# Shaping a nanobody against a phosphoribosyltransferase domain

The target was a phosphoribosyltransferase domain-containing protein from Campylobacterota: MICLTCKNLSFEIICKDCQKNLLVPSFHKREIEDGFFNYSFYSLSELEDLINSKYYFYGDRVFNILAKLSFTKFALNFDFPSEVLAIPIDDHTRHDFSHCAILAKHLKSKIIKPKYNSLKATNIVKYAGKNLEFRQKNSRKFQINNLSDKFVILCDDLITTGTTIIQAKKALEKKNNQILFSLTLADAKL

The starting binder was a 126-residue nanobody: DVQLVESGGGLVQAGGSLRLSCAASGFTLSDYNVYWGRQAPGKGREWVSGIGSFLGIKAYASSVKGRFTISRDNAKNTLYLQMNNLKPEDTALYYCVKSESPRLRKDGYFDDDGYWGQGTQVTVSS

Predicted starting complex, target first:
């Protein structure tokens, strides 16, 4: 098949040379609320062409490769004295399939356990073509399914203002969960 | 030669504050996950708070979250616990723990015999 990045002949949809040399993650930290941080591995511009392809036949494969280069390696270095849940932010507007679940899957370790279907948006807001002010005023609401008294890492594919992550965090905190940080594949503000 | 020396305990009235210190020697605090634990009379060793080596992530037992703050001064190789709004149920011997791999039981008590200091007594009167 043809590599999505270099267009050379490849066994994978992104060849090993591009994985090694072009898609090298950088670890970035950004404070999105007092004392609360998001960590990310790419800028949006580094991934823009690949991420736009996620709505086609290759979306799951692209996210698995990117997660393996980033989330998997993060999990190898993470330690914590008790179980930590990796919770994808489940966005119903993404047609019932979630690339965030692929990201959370790659965090699985002796310490980190992915937990799906625990956090669902209860309202639909279409952010496409909308400015920052609209996004802030028309935020998502979240429902929590049987999750309390846990340590949590929130997972998402892209962070912009952090509003969605903060709203998910607040919903989980109402059930006495501790949200340690959030982890995203990309950050639009880098 | 690893040493952990806790200080700053004492007698305080409910609603009061204390700041505990744990001076470490023989190792670099920032290279390890480090914790505060406590033991009340007749109970096991309860995990109170921790700070991670990898990202400096702070975490707290649900019973103390919002009241206690863990911190670390790497230049002094010292771990701190700021305890505010103290309650009688906070009465315990407090100790710091250097961990290579401590694990917690479901009830939040330490599962094994990690290296820990002698402790500092905190007594909260009603």
């Amino acid at each position: 098949m043809i590599c999505l990045t270099c267009k050379n002949l490849s066994f994978e949809i992104i060849c090993k040379d591009c994985q090694k040399n072009l898609l090298v993650p950088s670890f970035h930290k950004r404070e999105i609320e007092d004392g609360f941080f998001n960590y990310s591995f790419y800028s949006l511009s580094e991934l823009e062409d690949l991420i736009n392809s996620k709505y086609y036949f290759y979306g799951d494969r692209v996210f698995n490769i990117l997660a393996k280069l980033s989330f998997t390696k993060f999990a190898l270095n993470f330690d914590f004295p008790s179980e930590v849940l990796a919770i994808p932010i489940d966005d119903h507007t993404r047609h019932d399939f979630s690339h965030c679940a692929i990201l959370a899957k790659h965090l699985k370790s002796k310490i980190i356990k992915p937990k799906y279907n625990s956090l669902k948006a209860t309202n639909i807001v279409k952010y496409a073509g909308k400015n920052l002010e609209f996004r802030q005023k028309n935020s998502r609401k979240f429902q929590i399914n049987n999750l309390s008294d846990k340590f949590v890492i929130l997972c998402d594919d892209l962070i912009t203002t952090g509003t969605t992550i903060i709203q998910a965090k607040k919903a989980l905190e109402k059930k006495n969960n501790q949200i340690l940080f959030s982890l995203t594949l990309a950050d639009a503000k880098l | 030669d690893v040493q952990l020396v806790e200080s700053g305990g004492g007698l305080v009235q409910a609603g009061g504050s204390l700041r505990l210190s744990c001076a470490a020697s023989g190792f670099t605090l920032s290279d390890y996950n480090v914790y505060w634990g406590r033991q009340a009379p007749g109970k096991g060793r309860e995990w109170v708070s921790g700070i991670g080596s990898f990202l400096g992530i702070k975490a707290y037992a649900s019973s103390v979250k919002g009241r206690f703050t863990i911190s670390r001064d790497n230049a002094k190789n010292t771990l701190y616990l700021q305890m505010n709004n103290l309650k009688p149920e906070d009465t315990a011997l407090y100790y710091c723990v250097k961990s290579e791999s401590p694990r917690l039981r479901k009830d939040g008590y330490f599962d094994d015999d990690g290296y820990w200091g002698q402790g500092t007594q905190v007594t909260v009167s009603s």

The site on the target was largely hydrophobic. It included F74 and N77 in helices, Y39 and F151 in strands, and loop residues such as F27, the stretch from F78 to S82, L180 and F181. The nanobody approached it with all three CDRs and part of its framework.

The structures and binding effects described here may be plausible, but they were only predicted, never measured. Each variant carried one mutation and was compared with the template, the best design up to that point. Residues are numbered sequentially along each chain, not by an antibody scheme.

## CDR3 beside the target's P81

The first variant, P102I, replaced a CDR3 proline that only grazed the target's P81. Carrying it, the binder was predicted to bind better than the starting design. Isoleucine made the same marginal contact, so the interface did not explain the gain, which may have come from the loop's own conformation. P102I entered the template.

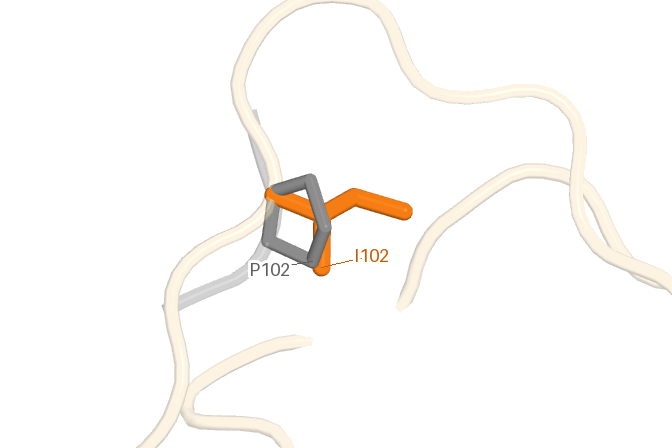
Close-up of P102I, with the old side chain gray and the new one orange; target residues, blue in these views, are too distant to appear here. These views use one predicted model apiece and draw its polar contacts as dashes; only those that persist from model to model count as bonds in the text.

Next came L104M. The binder's L104 rested against the target's P81 and S82 and formed a backbone-to-backbone hydrogen bond with P81. The mutation was computed to be strongly unfavorable. Methionine kept the hydrogen bond and the S82 contact but no longer packed on P81, and neither did the binder's W47. A flexible, unbranched chain apparently could not reproduce leucine's fit.

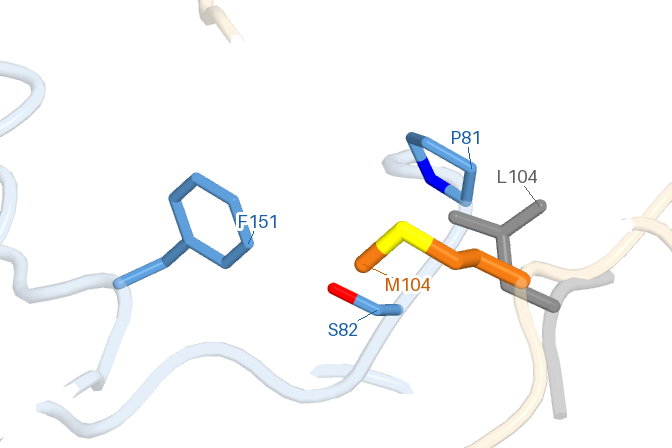
L104M with target residues P81, S82 and F151.

## CDR2 and CDR1 on the hydrophobic surface

L55P changed a CDR2 leucine that lay against the target's F27, Y39, F74 and F181. It strengthened predicted binding. Proline retained those partners and added F78. Nearby, the binder's F54 gained contact with the target's F27, and its I57 with F80, while its N33 shifted a hydrogen bond to the backbone of the target's D79. Proline's compact ring probably suited these aromatic residues and may have steadied the loop. The template now held P102I and L55P.

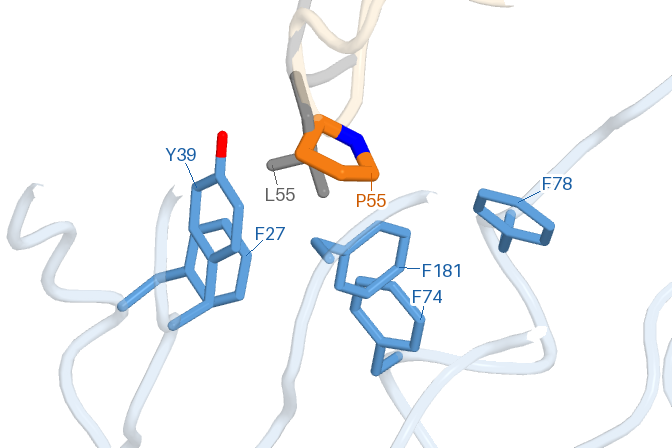
L55P among target residues F27, Y39, F74, F78 and F181.

I57L exchanged the isoleucine touching the target's F80, L180 and F181 for its isomer. The prediction was that this could render the binder less potent than the template. Leucine lost F80, and the neighboring contacts were reshuffled, with the binder's P55 giving up F27 and Y39 while gaining K29. Since the two side chains have the same volume, the position of the branch probably mattered.

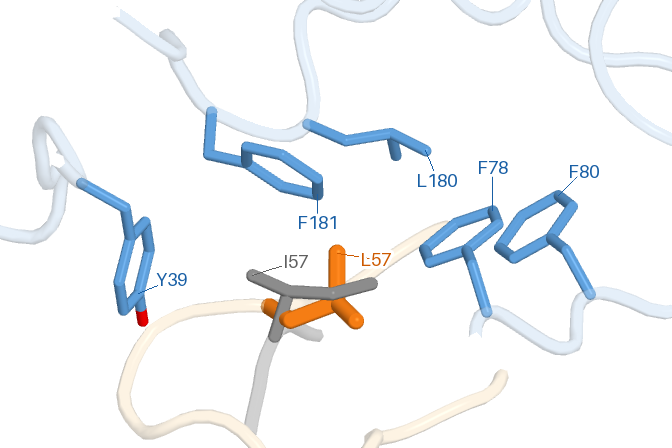
I57L with target residues Y39, F78, F80, L180 and F181.

In CDR1, Y35V shortened a tyrosine that sat against the target's P81. Modelled binding worsened sharply. Valine still reached P81, but the binder's N33 rearranged its contacts around D79, and its P55 lost the target's F27 and F74. Aromatic rings pack well against proline, and the smaller side chain may have supported the whole pose less well.

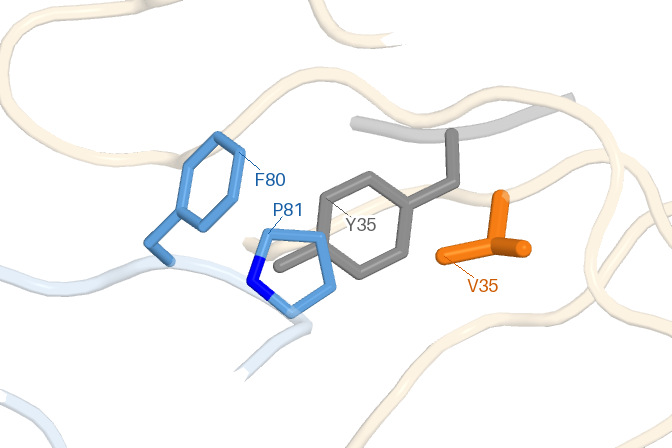
Y35V beside target residues F80 and P81.

## Side-chain size in CDR2 and CDR3

L104W put tryptophan in place of the leucine lying on the target's P81 and S82. With it, the binder was expected to bind far worse than the template. No reliable pose emerged, so new contacts could not be assigned. The large indole may have been too bulky for a spot where the two backbones met.

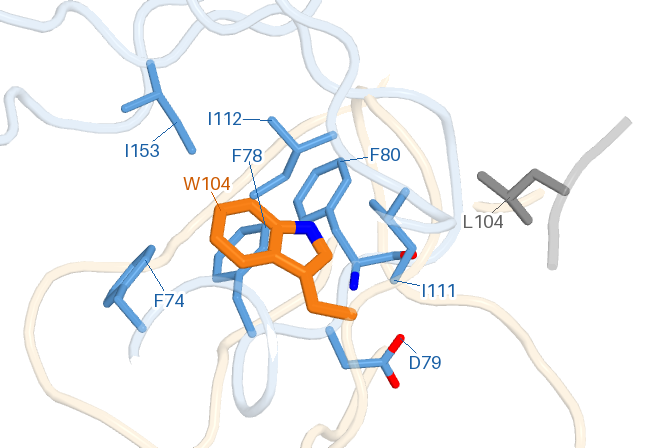
L104W laid onto the earlier design's pose, with target residues including F78, D79, F80 and I111.

I57Y introduced an aromatic ring where isoleucine met the target's F80, L180 and F181. The computed effect was highly unfavorable. This variant also lacked a dependable pose, leaving only the inference that a long side chain without a beta branch fitted poorly.

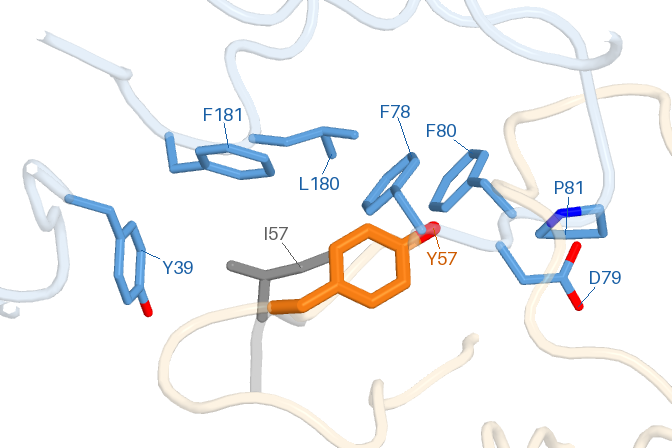
I57Y laid onto the earlier design's pose, with target residues including Y39, F80, L180 and F181.

P55Y replaced the proline nestled among the target's F27, Y39, F74, F78 and F181. It greatly weakened predicted binding. The pose shifted, tyrosine touched only F27, and the binder's I57 lost F80 and L180. The aromatic cluster seemed to have room for proline or leucine, but not for another large ring.

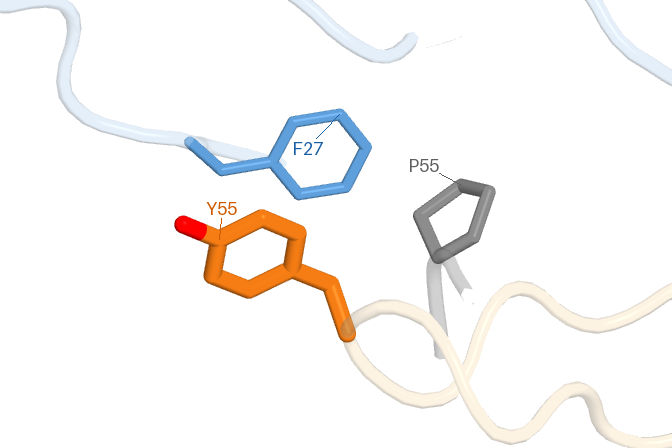
P55Y and the target's F27, with the old binder laid onto the new pose.

I57V trimmed one carbon from the isoleucine contacting the target's F80, L180 and F181. By prediction, it left the binder about as potent as the template, which stayed unchanged. Valine touched only F181. Its beta branch, shared with isoleucine but absent from leucine and tyrosine, may have mattered more than the lost contacts.

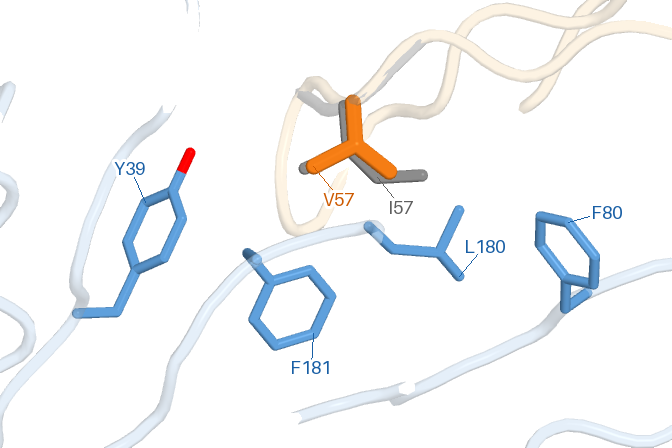
I57V with target residues Y39, F80, L180 and F181.

## The CDR3 loop, positions 101 to 104

L104V shortened the leucine that covered the target's P81 and S82. Computed binding became much worse. Valine preserved the backbone hydrogen bond and the packing on P81 but did not reach S82. It thus lost the contact that methionine had kept, suggesting that the position needed both.

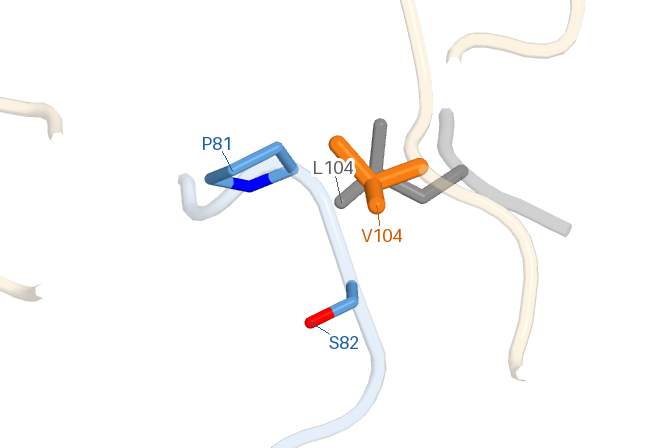
L104V with target residues P81 and S82.

I102Y enlarged a residue that by now brushed the target's F80 and P81. Carrying this mutation, the binder was predicted to bind much less well than the template. Tyrosine only skimmed P81 and S82, and the binder's neighboring R103 lost its packing on the target's I111. The ring may have disturbed the loop without adding a useful contact.

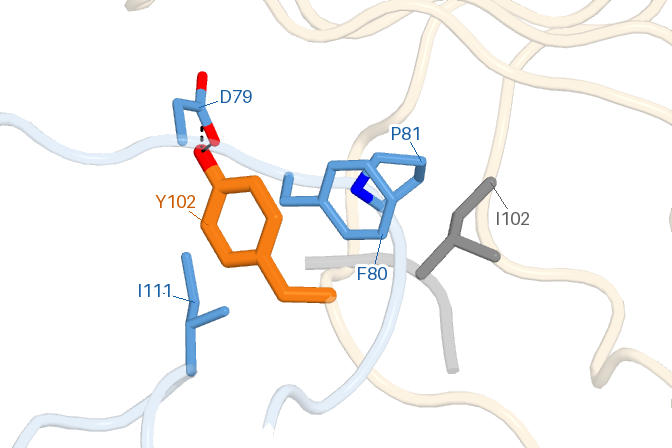
I102Y with target residues D79, F80, P81 and I111, the old binder laid onto the new pose.

L104Y placed tyrosine at the leucine's station on the target's P81 and S82. This was modelled as very unfavorable. As with tryptophan, no trustworthy pose was found. Smaller, unbranched and aromatic replacements had all fared badly, pointing to a close match with leucine's shape.

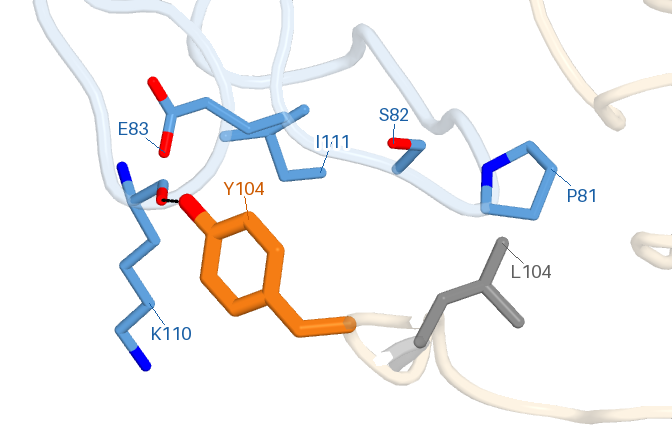
L104Y with target residues P81, S82, E83, K110 and I111.

S101T added a methyl group to a serine in faint contact with the target's D79. It weakened predicted binding severely. Threonine grazed the target's K110 instead, and the binder's R103 again lost I111. Such small contact changes hardly accounted for the size of the effect, though the added branch may have altered the loop's shape.

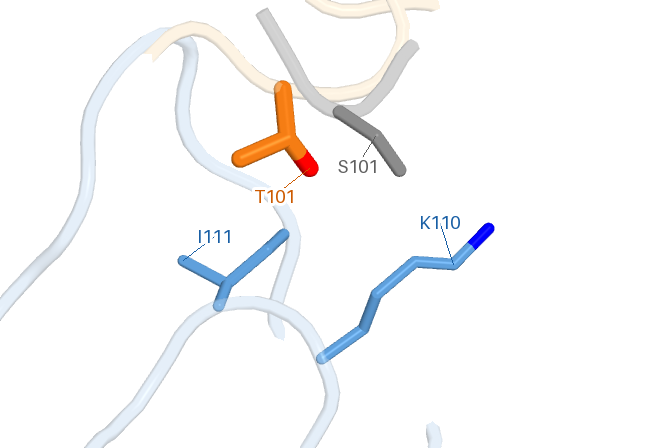
S101T with target residues K110 and I111, the old binder laid onto the new pose.

## Around the target's F78, F80 and P81

G52I gave a side chain to a CDR2 glycine that had no consistent target contact. The prediction suggested a binder more potent than the template. Isoleucine packed on the target's F78 and F80, the latter no longer touched by the binder's I57. The binder's F54 gained F78, and the backbone at P55 and G56 formed hydrogen bonds to the target's Y39. The new side chain probably filled an empty hydrophobic space and helped seat the loop. G52I was carried forward.

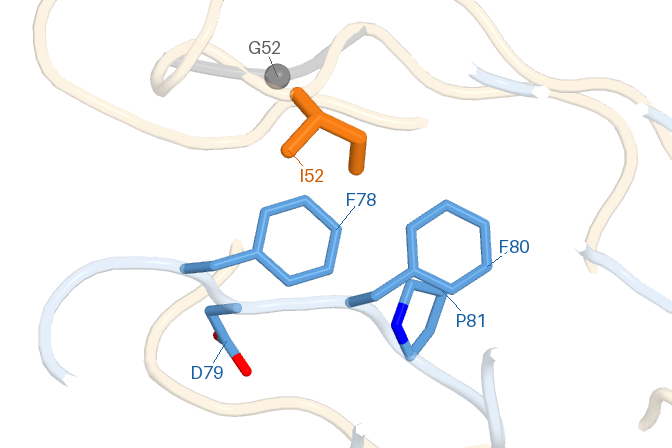
G52I with target residues F78, D79, F80 and P81.

Y35V was then tried on this template, where the tyrosine still lay on the target's P81. Predicted binding again worsened greatly. This time valine made no lasting target contact, and the binder's W47 lost P81 while its R103 lost I111. The same result on different templates supported a role for the large ring.

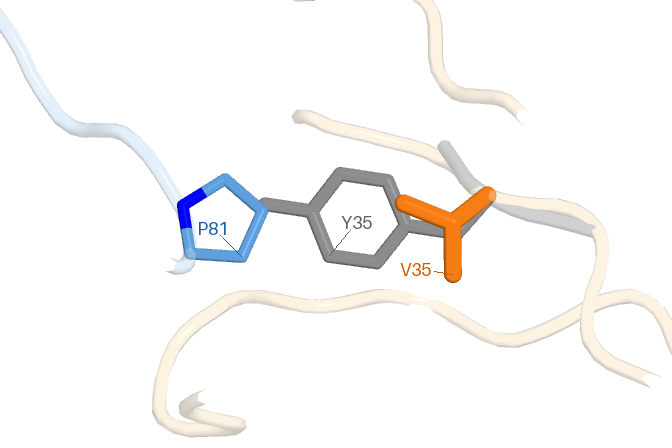
Y35V with the target's P81.

I57Y was also repeated, with the isoleucine now touching the target's Y39, L180 and F181. The binder carrying it was computed to bind worse than the template. Tyrosine reached F78, F80, L180 and F181, but the binder's N33 lost its hydrogen bond to D79, its W47 lost P81 and its F54 lost F27. The ring's own contacts apparently did not repay the disruption elsewhere.

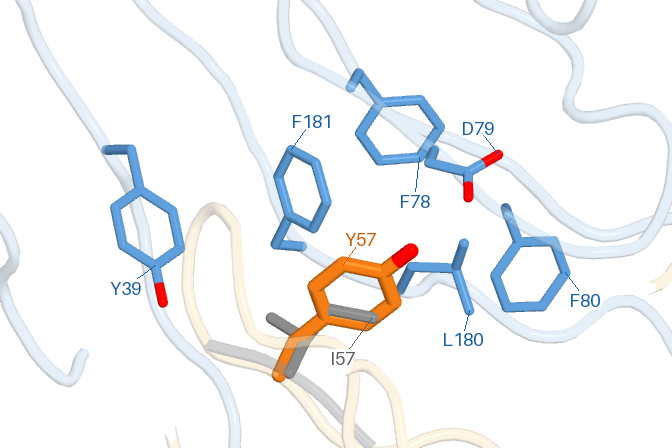
I57Y with target residues Y39, F78, D79, F80, L180 and F181.

I57V shortened that same isoleucine on the target's Y39, L180 and F181. It had essentially no effect on predicted binding and was not kept. Valine held Y39 and F181 but lost L180, and the hydrogen bond from the binder's G56 to Y39 disappeared. Once more, a small beta-branched residue seemed sufficient.

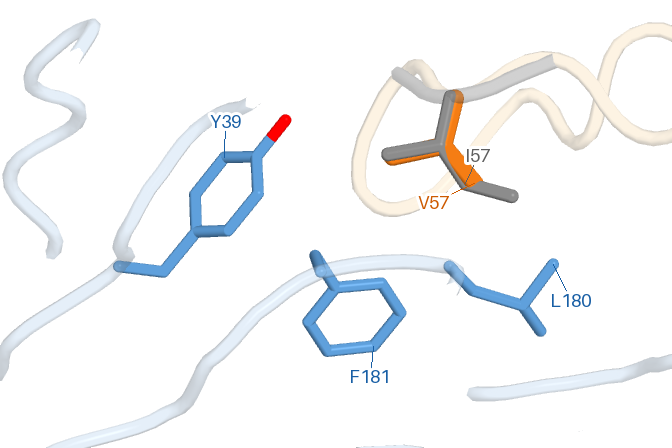
I57V with target residues Y39, L180 and F181.

## The whole interface

The best design combined G52I, L55P and P102I. It was predicted to bind far better than the starting nanobody, with a confidently modelled interface.

Its sequence was: DVQLVESGGGLVQAGGSLRLSCAASGFTLSDYNVYWGRQAPGKGREWVSGIISFPGIKAYASSVKGRFTISRDNAKNTLYLQMNNLKPEDTALYYCVKSESIRLRKDGYFDDDGYWGQGTQVTVSS

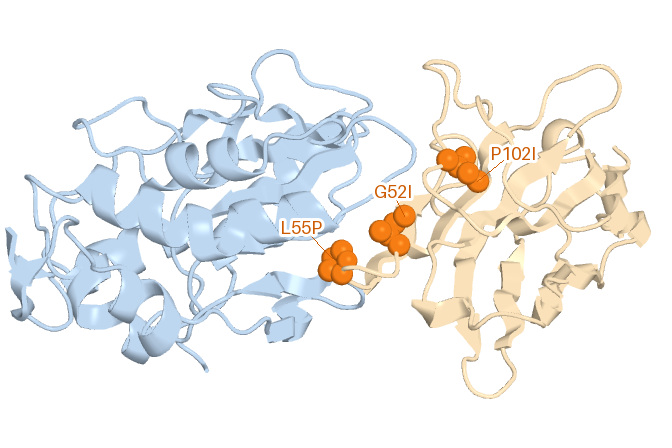
The final complex, with the target pale blue, the binder pale orange and the side chains that differ from the start as orange spheres.

The predictions favored compact hydrophobic CDR2 residues against the target's aromatic surface: isoleucine at 52 for F78 and F80, proline at 55 for the cluster around Y39 and F74, and isoleucine or valine at 57 near F181. Against the target's P81, they favored keeping the binder's Y35 and L104. Within CDR3, serine was preferred at 101 and isoleucine at 102, for reasons the contacts left unclear.

Other modelled contacts were never tested by mutation. These included the binder's F54 on the aromatic cluster, its W47 on P81 and F151, its N33 hydrogen bond and R103 salt bridge to D79, and its Y60 and K65 at Q178.

The predictions argued against tyrosine at 55, 57 or 102, leucine at 57, valine at 35, threonine at 101 and every replacement tried at 104. They favored filling empty hydrophobic space and disfavored enlarging side chains that already fitted.